Scientist: The target is a eumetazoan purple acid phosphatase, possibly just one domain of it: MDRKQIANQFNWLEADLKEATKKCSRAIRPWIITMGHRPMYCSNADGDDCTKHESVVRTGLNSKYGLEDLLYKYGVDLMIWAHEHSYERLYPVYNRKLCEGPLHESFINPCAPVHIITGSAGCSEHHDPFRSKYGPWTAFRALDYGYTRMTIHNKTHLYSEQVSVDKGGEVIDKVWIVKHRHGPQAWIKTN

The starting design is a 63-residue minibinder: PIVLDTAKRRDPSGKLRVLRAIIEENDETDSLTLVLMEVDVDGEPRAVSVRGLPHPRVIVIVL

Predicted complex (target, then binder):
Amino acid sequence: MDRKQIANQFNWLEADLKEATKKCSRAIRPWIITMGHRPMYCSNADGDDCTKHESVVRTGLNSKYGLEDLLYKYGVDLMIWAHEHSYERLYPVYNRKLCEGPLHESFINPCAPVHIITGSAGCSEHHDPFRSKYGPWTAFRALDYGYTRMTIHNKTHLYSEQVSVDKGGEVIDKVWIVKHRHGPQAWIKTN
Amino acid sequence: PIVLDTAKRRDPSGKLRVLRAIIEENDETDSLTLVLMEVDVDGEPRAVSVRGLPHPRVIVIVL
């Protein structure tokens, strides 16, 4: 992927996010979810870009046109990825930093976008194995073939499940993402 | 139902794959369900930009 393609995508995406985050638009449709191919973070053992300190998708080319800062700036709630032949739910993470407090509670009013990698629903029998240690941002991971099912109940509650085909349709992961505020101001806890 | 696909990418097996969201409104609960799965497809990758749905806005990234 060359620099021109990356810049074009960045500019297009920012224009779309500006429209999506206009006050009237965000009040009606507060949830913003992205779907992309290559994850920004992962715990796989394949040496792919998501395993590295920097990557084109996350930090750009020559530190330009990275998507992590852009999506954070506009308060994107959830990023859904594929590419790795595995399922991995990450704790909220931005710039390689996790939220303060108990991590299992960080899906309630998260300090950063939530990431879900759901690349295990293919016709292929091939998996991308994990490293033996969890990554710092890994909340749950599985190699089971399966699919992700989400329900957006209202402006504050999103529920996500991973369904395992290998286990005959068993739900192997589940999480509530609860947000009482949306947008970049939501990253900062207010009391 | 609404179907959204990411850009097609080659995986290590050489097959073209997309992440597909199948989006369905539940009139009884006034909620929206997304089923997300990666599928094999034919054809060339292309950028897809999709407008938001009634409650969420789903934005497809090419990279």

Where does it sit?

Colleague: Every structure and binding effect here is computed, not measured. The binder pairs its strands with the target's through backbone hydrogen bonds. Its fourth strand runs along target Thr148, Met150 and Ile152, and its sixth along target Trp31, Ile33 and Met35. Binder Leu19 and Leu36 cover a largely hydrophobic patch around target Met35, while the binder's tail reaches the helix carrying target Gln9.

Scientist: The first trial is K8G, at a binder loop lysine with no lasting target contact. Afterward, does the binder bind more or less avidly?

Colleague: Far more avidly, the prediction says, so this becomes the current lead. Gly8 makes no lasting contact either, but the binder shifts. Its Arg17, Leu19 and Glu38 gain contacts with target Glu125, Trp81 and Ala82, respectively, while others lapse, including binder Pro56 against target Ile152. Glycine may allow a loop shape that seats the binder better.

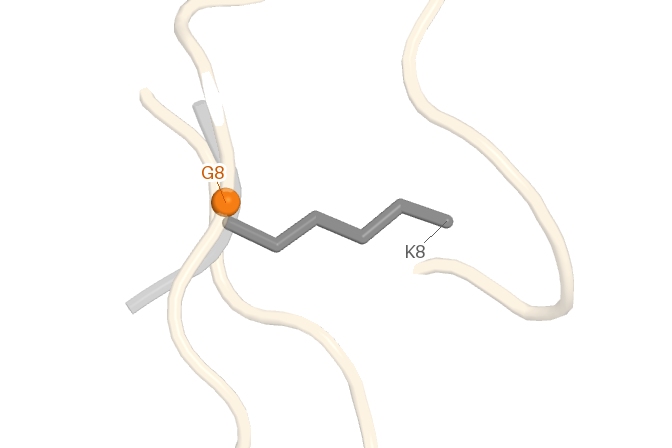
K8G, with the old side chain gray and the new residue orange; target residues, otherwise blue, are too distant to be drawn. These views use one predicted model apiece and draw its polar contacts as dashes; the text counts only contacts that most of the models share.

Scientist: Binder Arg20, in the third strand, just grazes target Met35. What happens to binding if we go with R20W?

Colleague: Predicted binding gets much weaker, so Arg20 stays. The variant has no reliable placement, leaving no new contacts to inspect. The rigid indole may be hard to accommodate where a flexible arginine fits.

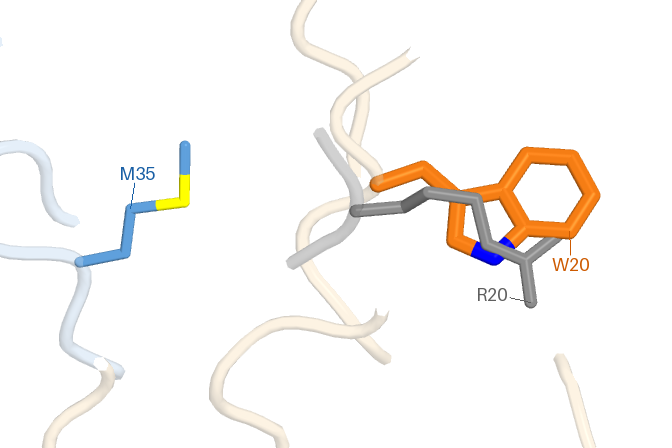
R20W, shown with target Met35.

Scientist: In the current lead, binder Ile59 in the sixth strand touches target Ala20 and Arg29, and its backbone pairs with target Trp31 and Ile33. Tell me if I59W compromises binding.

Colleague: No, predicted binding is intact, but without a gain the mutation isn't carried forward. Trp59 keeps the backbone pairing and lies against target Glu19 and Ala20. Those hydrogen bonds don't require a particular side chain, and this pose apparently leaves room for a ring.

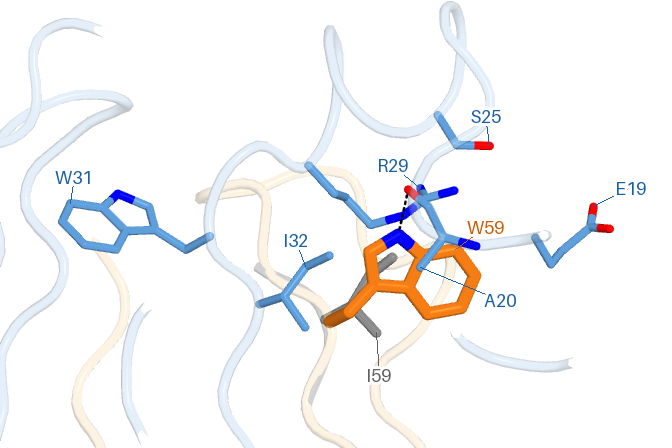
I59W among target Glu19, Ala20, Arg29 and Trp31.

Scientist: Binder Thr33, in the fourth strand, only brushes target Arg149, Met150 and Thr151. Would you keep the T33W variant or drop it?

Colleague: Drop it; modelled binding suffers badly, and no dependable bound arrangement emerges. Threonine is compact and suits strands. A bulky replacement could crowd the neighboring target strand and disturb the pairing, so light contact need not mean spare room.

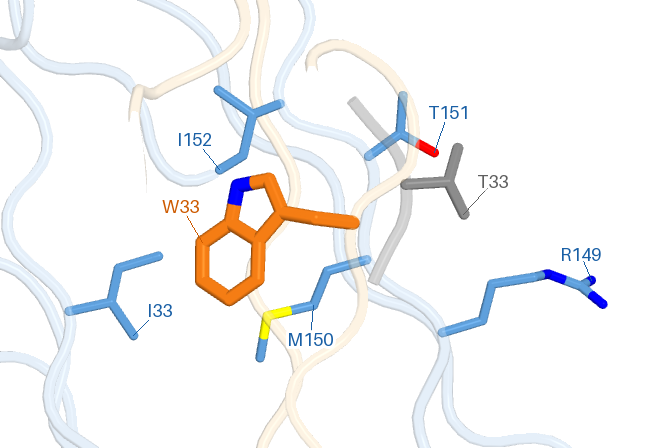
T33W superimposed on the earlier design's pose, beside target Arg149, Met150, Thr151 and Ile152.

Scientist: Binder Pro56, at the start of the sixth strand, has only glancing contact with target Ile28 and Arg29. If P56V were made, would binding suffer?

Colleague: No, it is predicted to improve, and P56V joins K8G in the current lead. The pose shifts, Val56 nestles against target Trp31, Ile33 and Ile152, and binder His55 pairs its backbone with target Trp31. Valine favors strand geometry and has the backbone NH that proline lacks, so a more regular strand and better hydrophobic packing may both contribute.

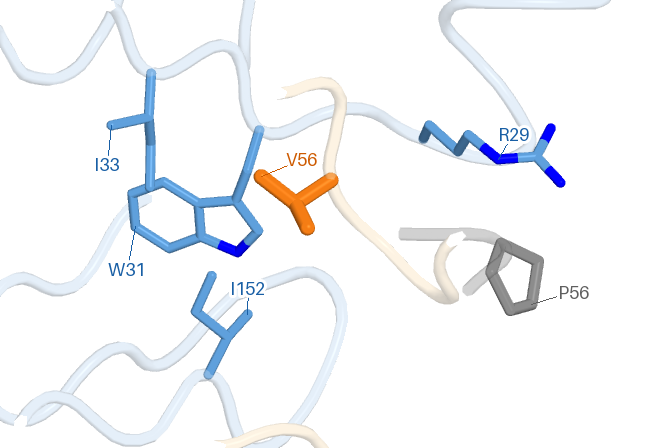
P56V, with the old binder superimposed on the new pose, near target Arg29, Trp31, Ile33 and Ile152.

Scientist: Binder Ala47 sits in a loop with no persistent target contact. After A47P, is binding more or less avid?

Colleague: More avid, by the prediction, so the current lead takes this mutation too. Pro47 rests against target Trp12, as binder Ser49 now does, and the backbone of binder Ala7 hydrogen-bonds to target His37. Proline often stacks well on aromatic rings, and it may also steady this loop.

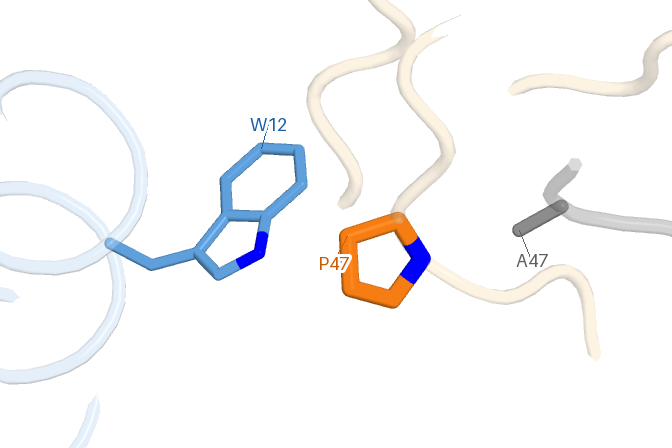
A47P, with the old binder superimposed on the new pose, beside target Trp12.

Scientist: Binder Leu34, in the fourth strand, pairs its backbone with target Met150 and leans on target Ile152. What happens if we go with L34Y?

Colleague: Computed binding gets weaker, and Leu34 stays. Tyr34 preserves both interactions and adds packing against target Met150, so the contacts don't explain the loss. Perhaps a flat ring with a polar tip fits this hydrophobic spot less well.

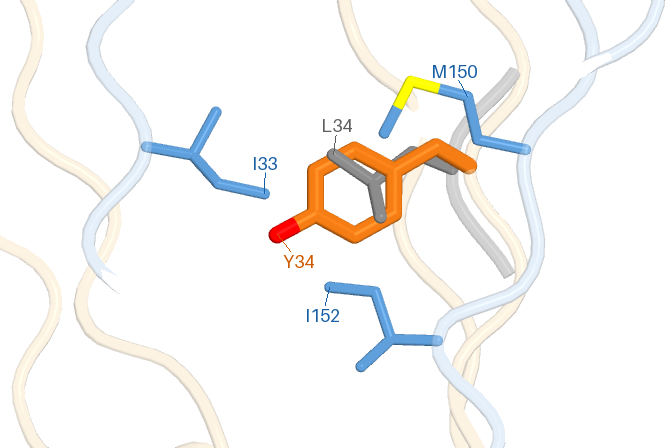
L34Y with target Ile33, Met150 and Ile152.

Scientist: Along that strand, binder Leu36 sits among target Met35, Ile80, Thr148 and Met150, sharing a backbone hydrogen bond with that threonine. Tell me if L36Y compromises binding.

Colleague: Yes, severely, in the prediction, so the current lead is unchanged. The variant cannot be placed with confidence. Leucine probably fills a snug hydrophobic pocket, where tyrosine would need extra space and a partner for its hydroxyl.

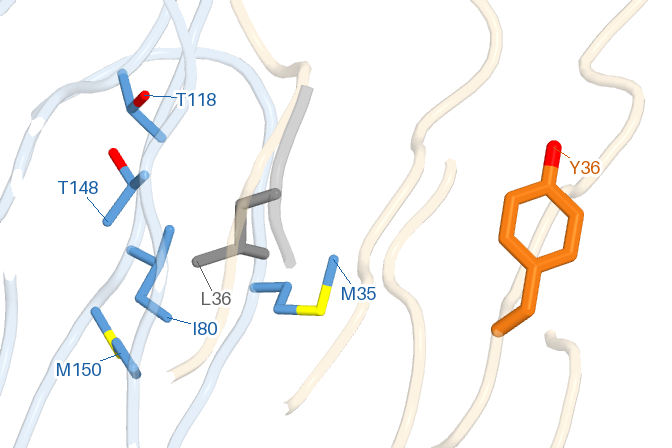
L36Y superimposed on the earlier design's pose, among target Met35, Ile80, Thr118, Thr148 and Met150.

Scientist: Binder Arg17, in the third strand, lies against target Cys123. Would you keep R17Q or drop it?

Colleague: Either way; predicted binding hardly shifts, and the current lead retains arginine. Gln17 hydrogen-bonds to target His85 instead. One contact may offset the other, and the positive charge looks dispensable.

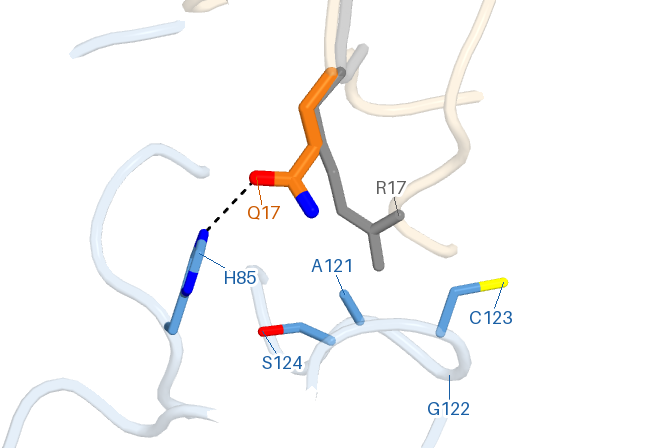
R17Q near target His85, Ala121, Gly122 and Cys123.

Scientist: In the same strand, binder Leu19 contacts target Met35, Ala82 and Thr118. If L19P were made, would binding suffer?

Colleague: Yes, it is expected to suffer, so Leu19 stays. Of those target residues, Pro19 reaches only Ala82. The likely cost is lost hydrophobic coverage, perhaps compounded by proline distorting the strand.

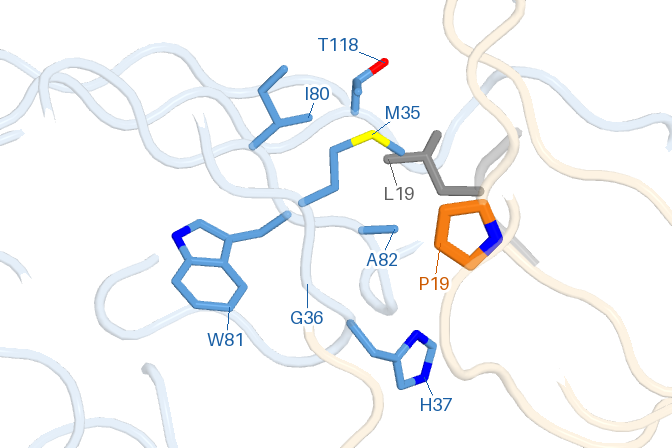
L19P with target Met35, Ile80, Ala82 and Thr118.

Scientist: Binder Gly52, in a loop, skims target Arg29. After G52L, does the binder hold on more or less avidly?

Colleague: Apparently neither; modelled binding looks unchanged, and glycine remains. Leu52 does settle against target Arg29, but binder Pro47 loses target Trp12, which binder Val48 picks up, and hydrogen bonds to target His37 and His85 disappear. The gains and losses may cancel.

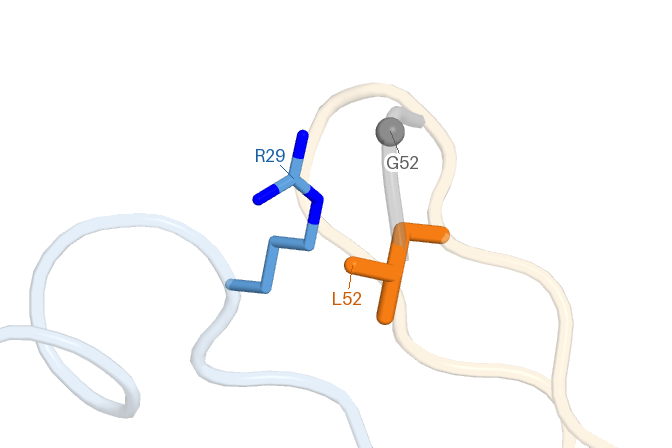
G52L beside target Arg29.

Scientist: The binder's terminal Leu63 touches target Met1, Gln5 and Gln9, and its backbone hydrogen-bonds to that last glutamine. What happens with L63V?

Colleague: Nothing really; predicted binding is roughly unchanged, so the mutation is left out. Val63 still touches target Met1 and Gln9 but gives up Gln5 and the hydrogen bond. Chain ends are often mobile, which may make those interactions cheap to lose.

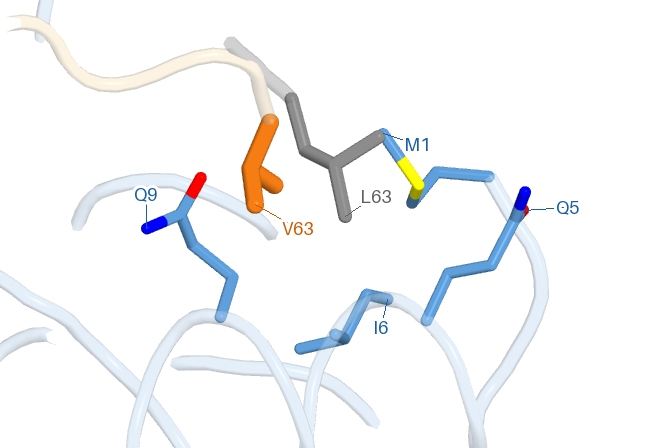
L63V with target Met1, Gln5, Ile6 and Gln9.

Scientist: Binder Met37, in the fourth strand, rests on target Tyr147. Tell me if M37L compromises binding.

Colleague: No, computed binding is intact, though the current lead keeps methionine. Leu37 only grazes target Ala121 and Tyr147, which suggests that close packing at this position contributes little.

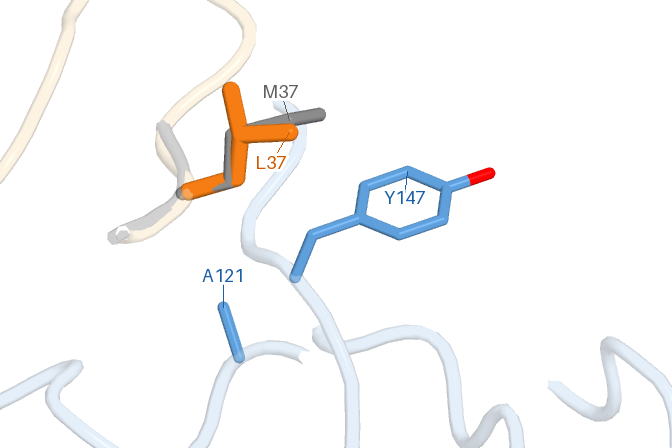
M37L near target Ala121 and Tyr147.

Scientist: Binder Arg9, in the second strand, hydrogen-bonds to target His83 and His85 and forms a salt bridge with target Glu125. Would you keep the R9S variant or drop it?

Colleague: Either way; expected binding is about the same, and Arg9 stays. Ser9 loses those bonds and scarcely reaches target His37 and His83. Polar interactions compete with water, and pinning down a long side chain costs entropy, so the arginine's net contribution may be small.

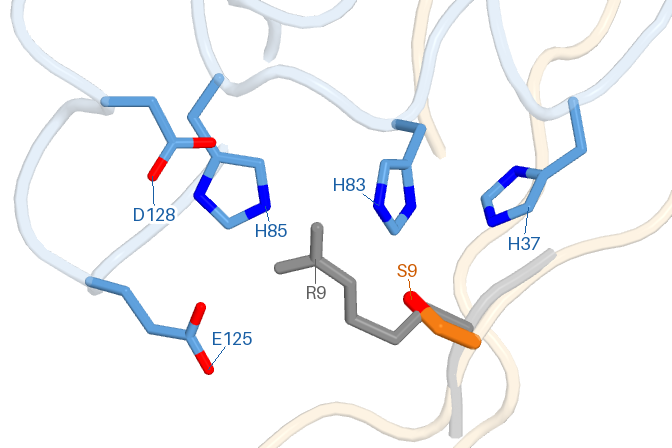
R9S with target His37, His83, His85 and Glu125.

Scientist: Binder Val35, in the fourth strand, touches target Tyr147. If V35T were made, would binding suffer?

Colleague: No, it is predicted to hold steady, and the current lead stands. Thr35 keeps the contact with target Tyr147. Threonine has nearly valine's branched shape, which seems sufficient here despite the added hydroxyl.

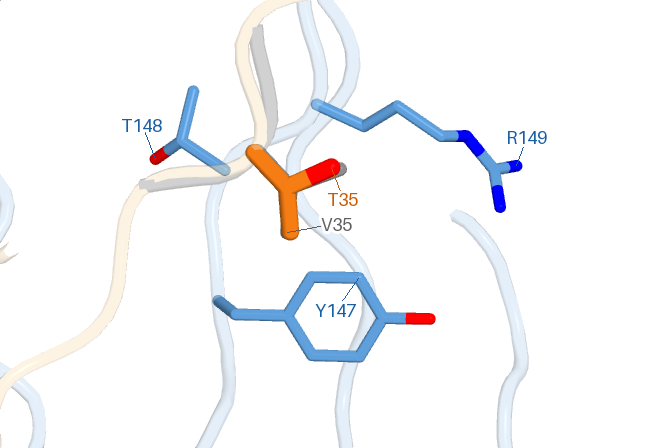
V35T beside target Tyr147, Thr148 and Arg149.

Scientist: Binder Ser49, in the fifth strand, sits against target Trp12 and hydrogen-bonds to target Asp16. After S49Y, does the binder bind more or less avidly?

Colleague: Less avidly, according to the prediction, so serine stays. Tyr49 finds no stable target contact. Other contacts rearrange, with binder Ala7 and Arg9 losing hydrogen bonds to target His37 and His85, respectively. Tyrosine is probably too long to put its hydroxyl where serine's fits against the helix.

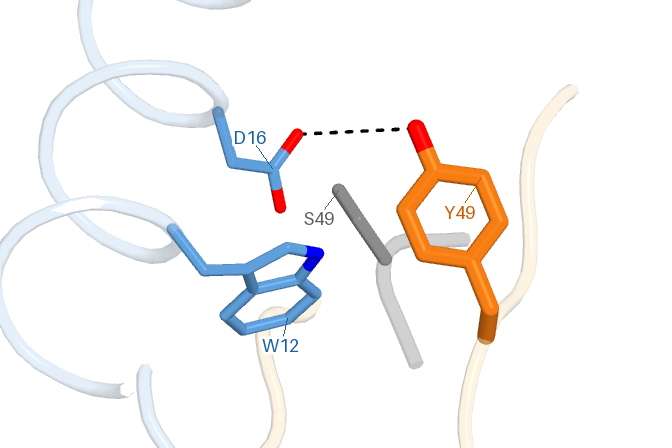
S49Y with target Trp12 and Asp16.

Scientist: Which design comes out best overall?

Colleague: The one carrying K8G, P56V and A47P, which has a confidently modelled interface and is predicted to bind far better than the start: PIVLDTAGRRDPSGKLRVLRAIIEENDETDSLTLVLMEVDVDGEPRPVSVRGLPHVRVIVIVL

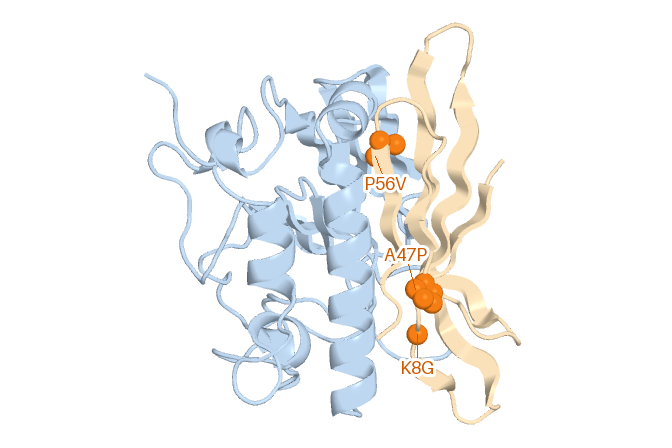
The whole final complex, with the target pale blue, the binder pale orange and the side chains that differ from the start as orange spheres.

Scientist: So what does this target want from a binder?

Colleague: The predictions favor backbone pairing along both target stretches, Trp31 to Met35 and Thr148 to Ile152, supported by aliphatic side chains. On the binder, that means leucine at 19, 34 and 36 and valine at 56. Binder Ile59 and Ile61 extend the pairing and pack toward the target's helices. Tryptophan is tolerated at 59, but in a pose where that strand pairs differently, so the tolerance may not transfer.

They also favor glycine at binder position 8, proline at 47 against target Trp12, and a small hydrogen-bonding residue at 49 facing target Asp16. Binder positions 9, 17, 35, 37, 52 and 63 each accept the one substitution tried, so a visible contact isn't necessarily an important one.

What they disfavor is tryptophan at binder positions 20 and 33, tyrosine at 34, 36 and 49, and proline at strand positions 19 and 56.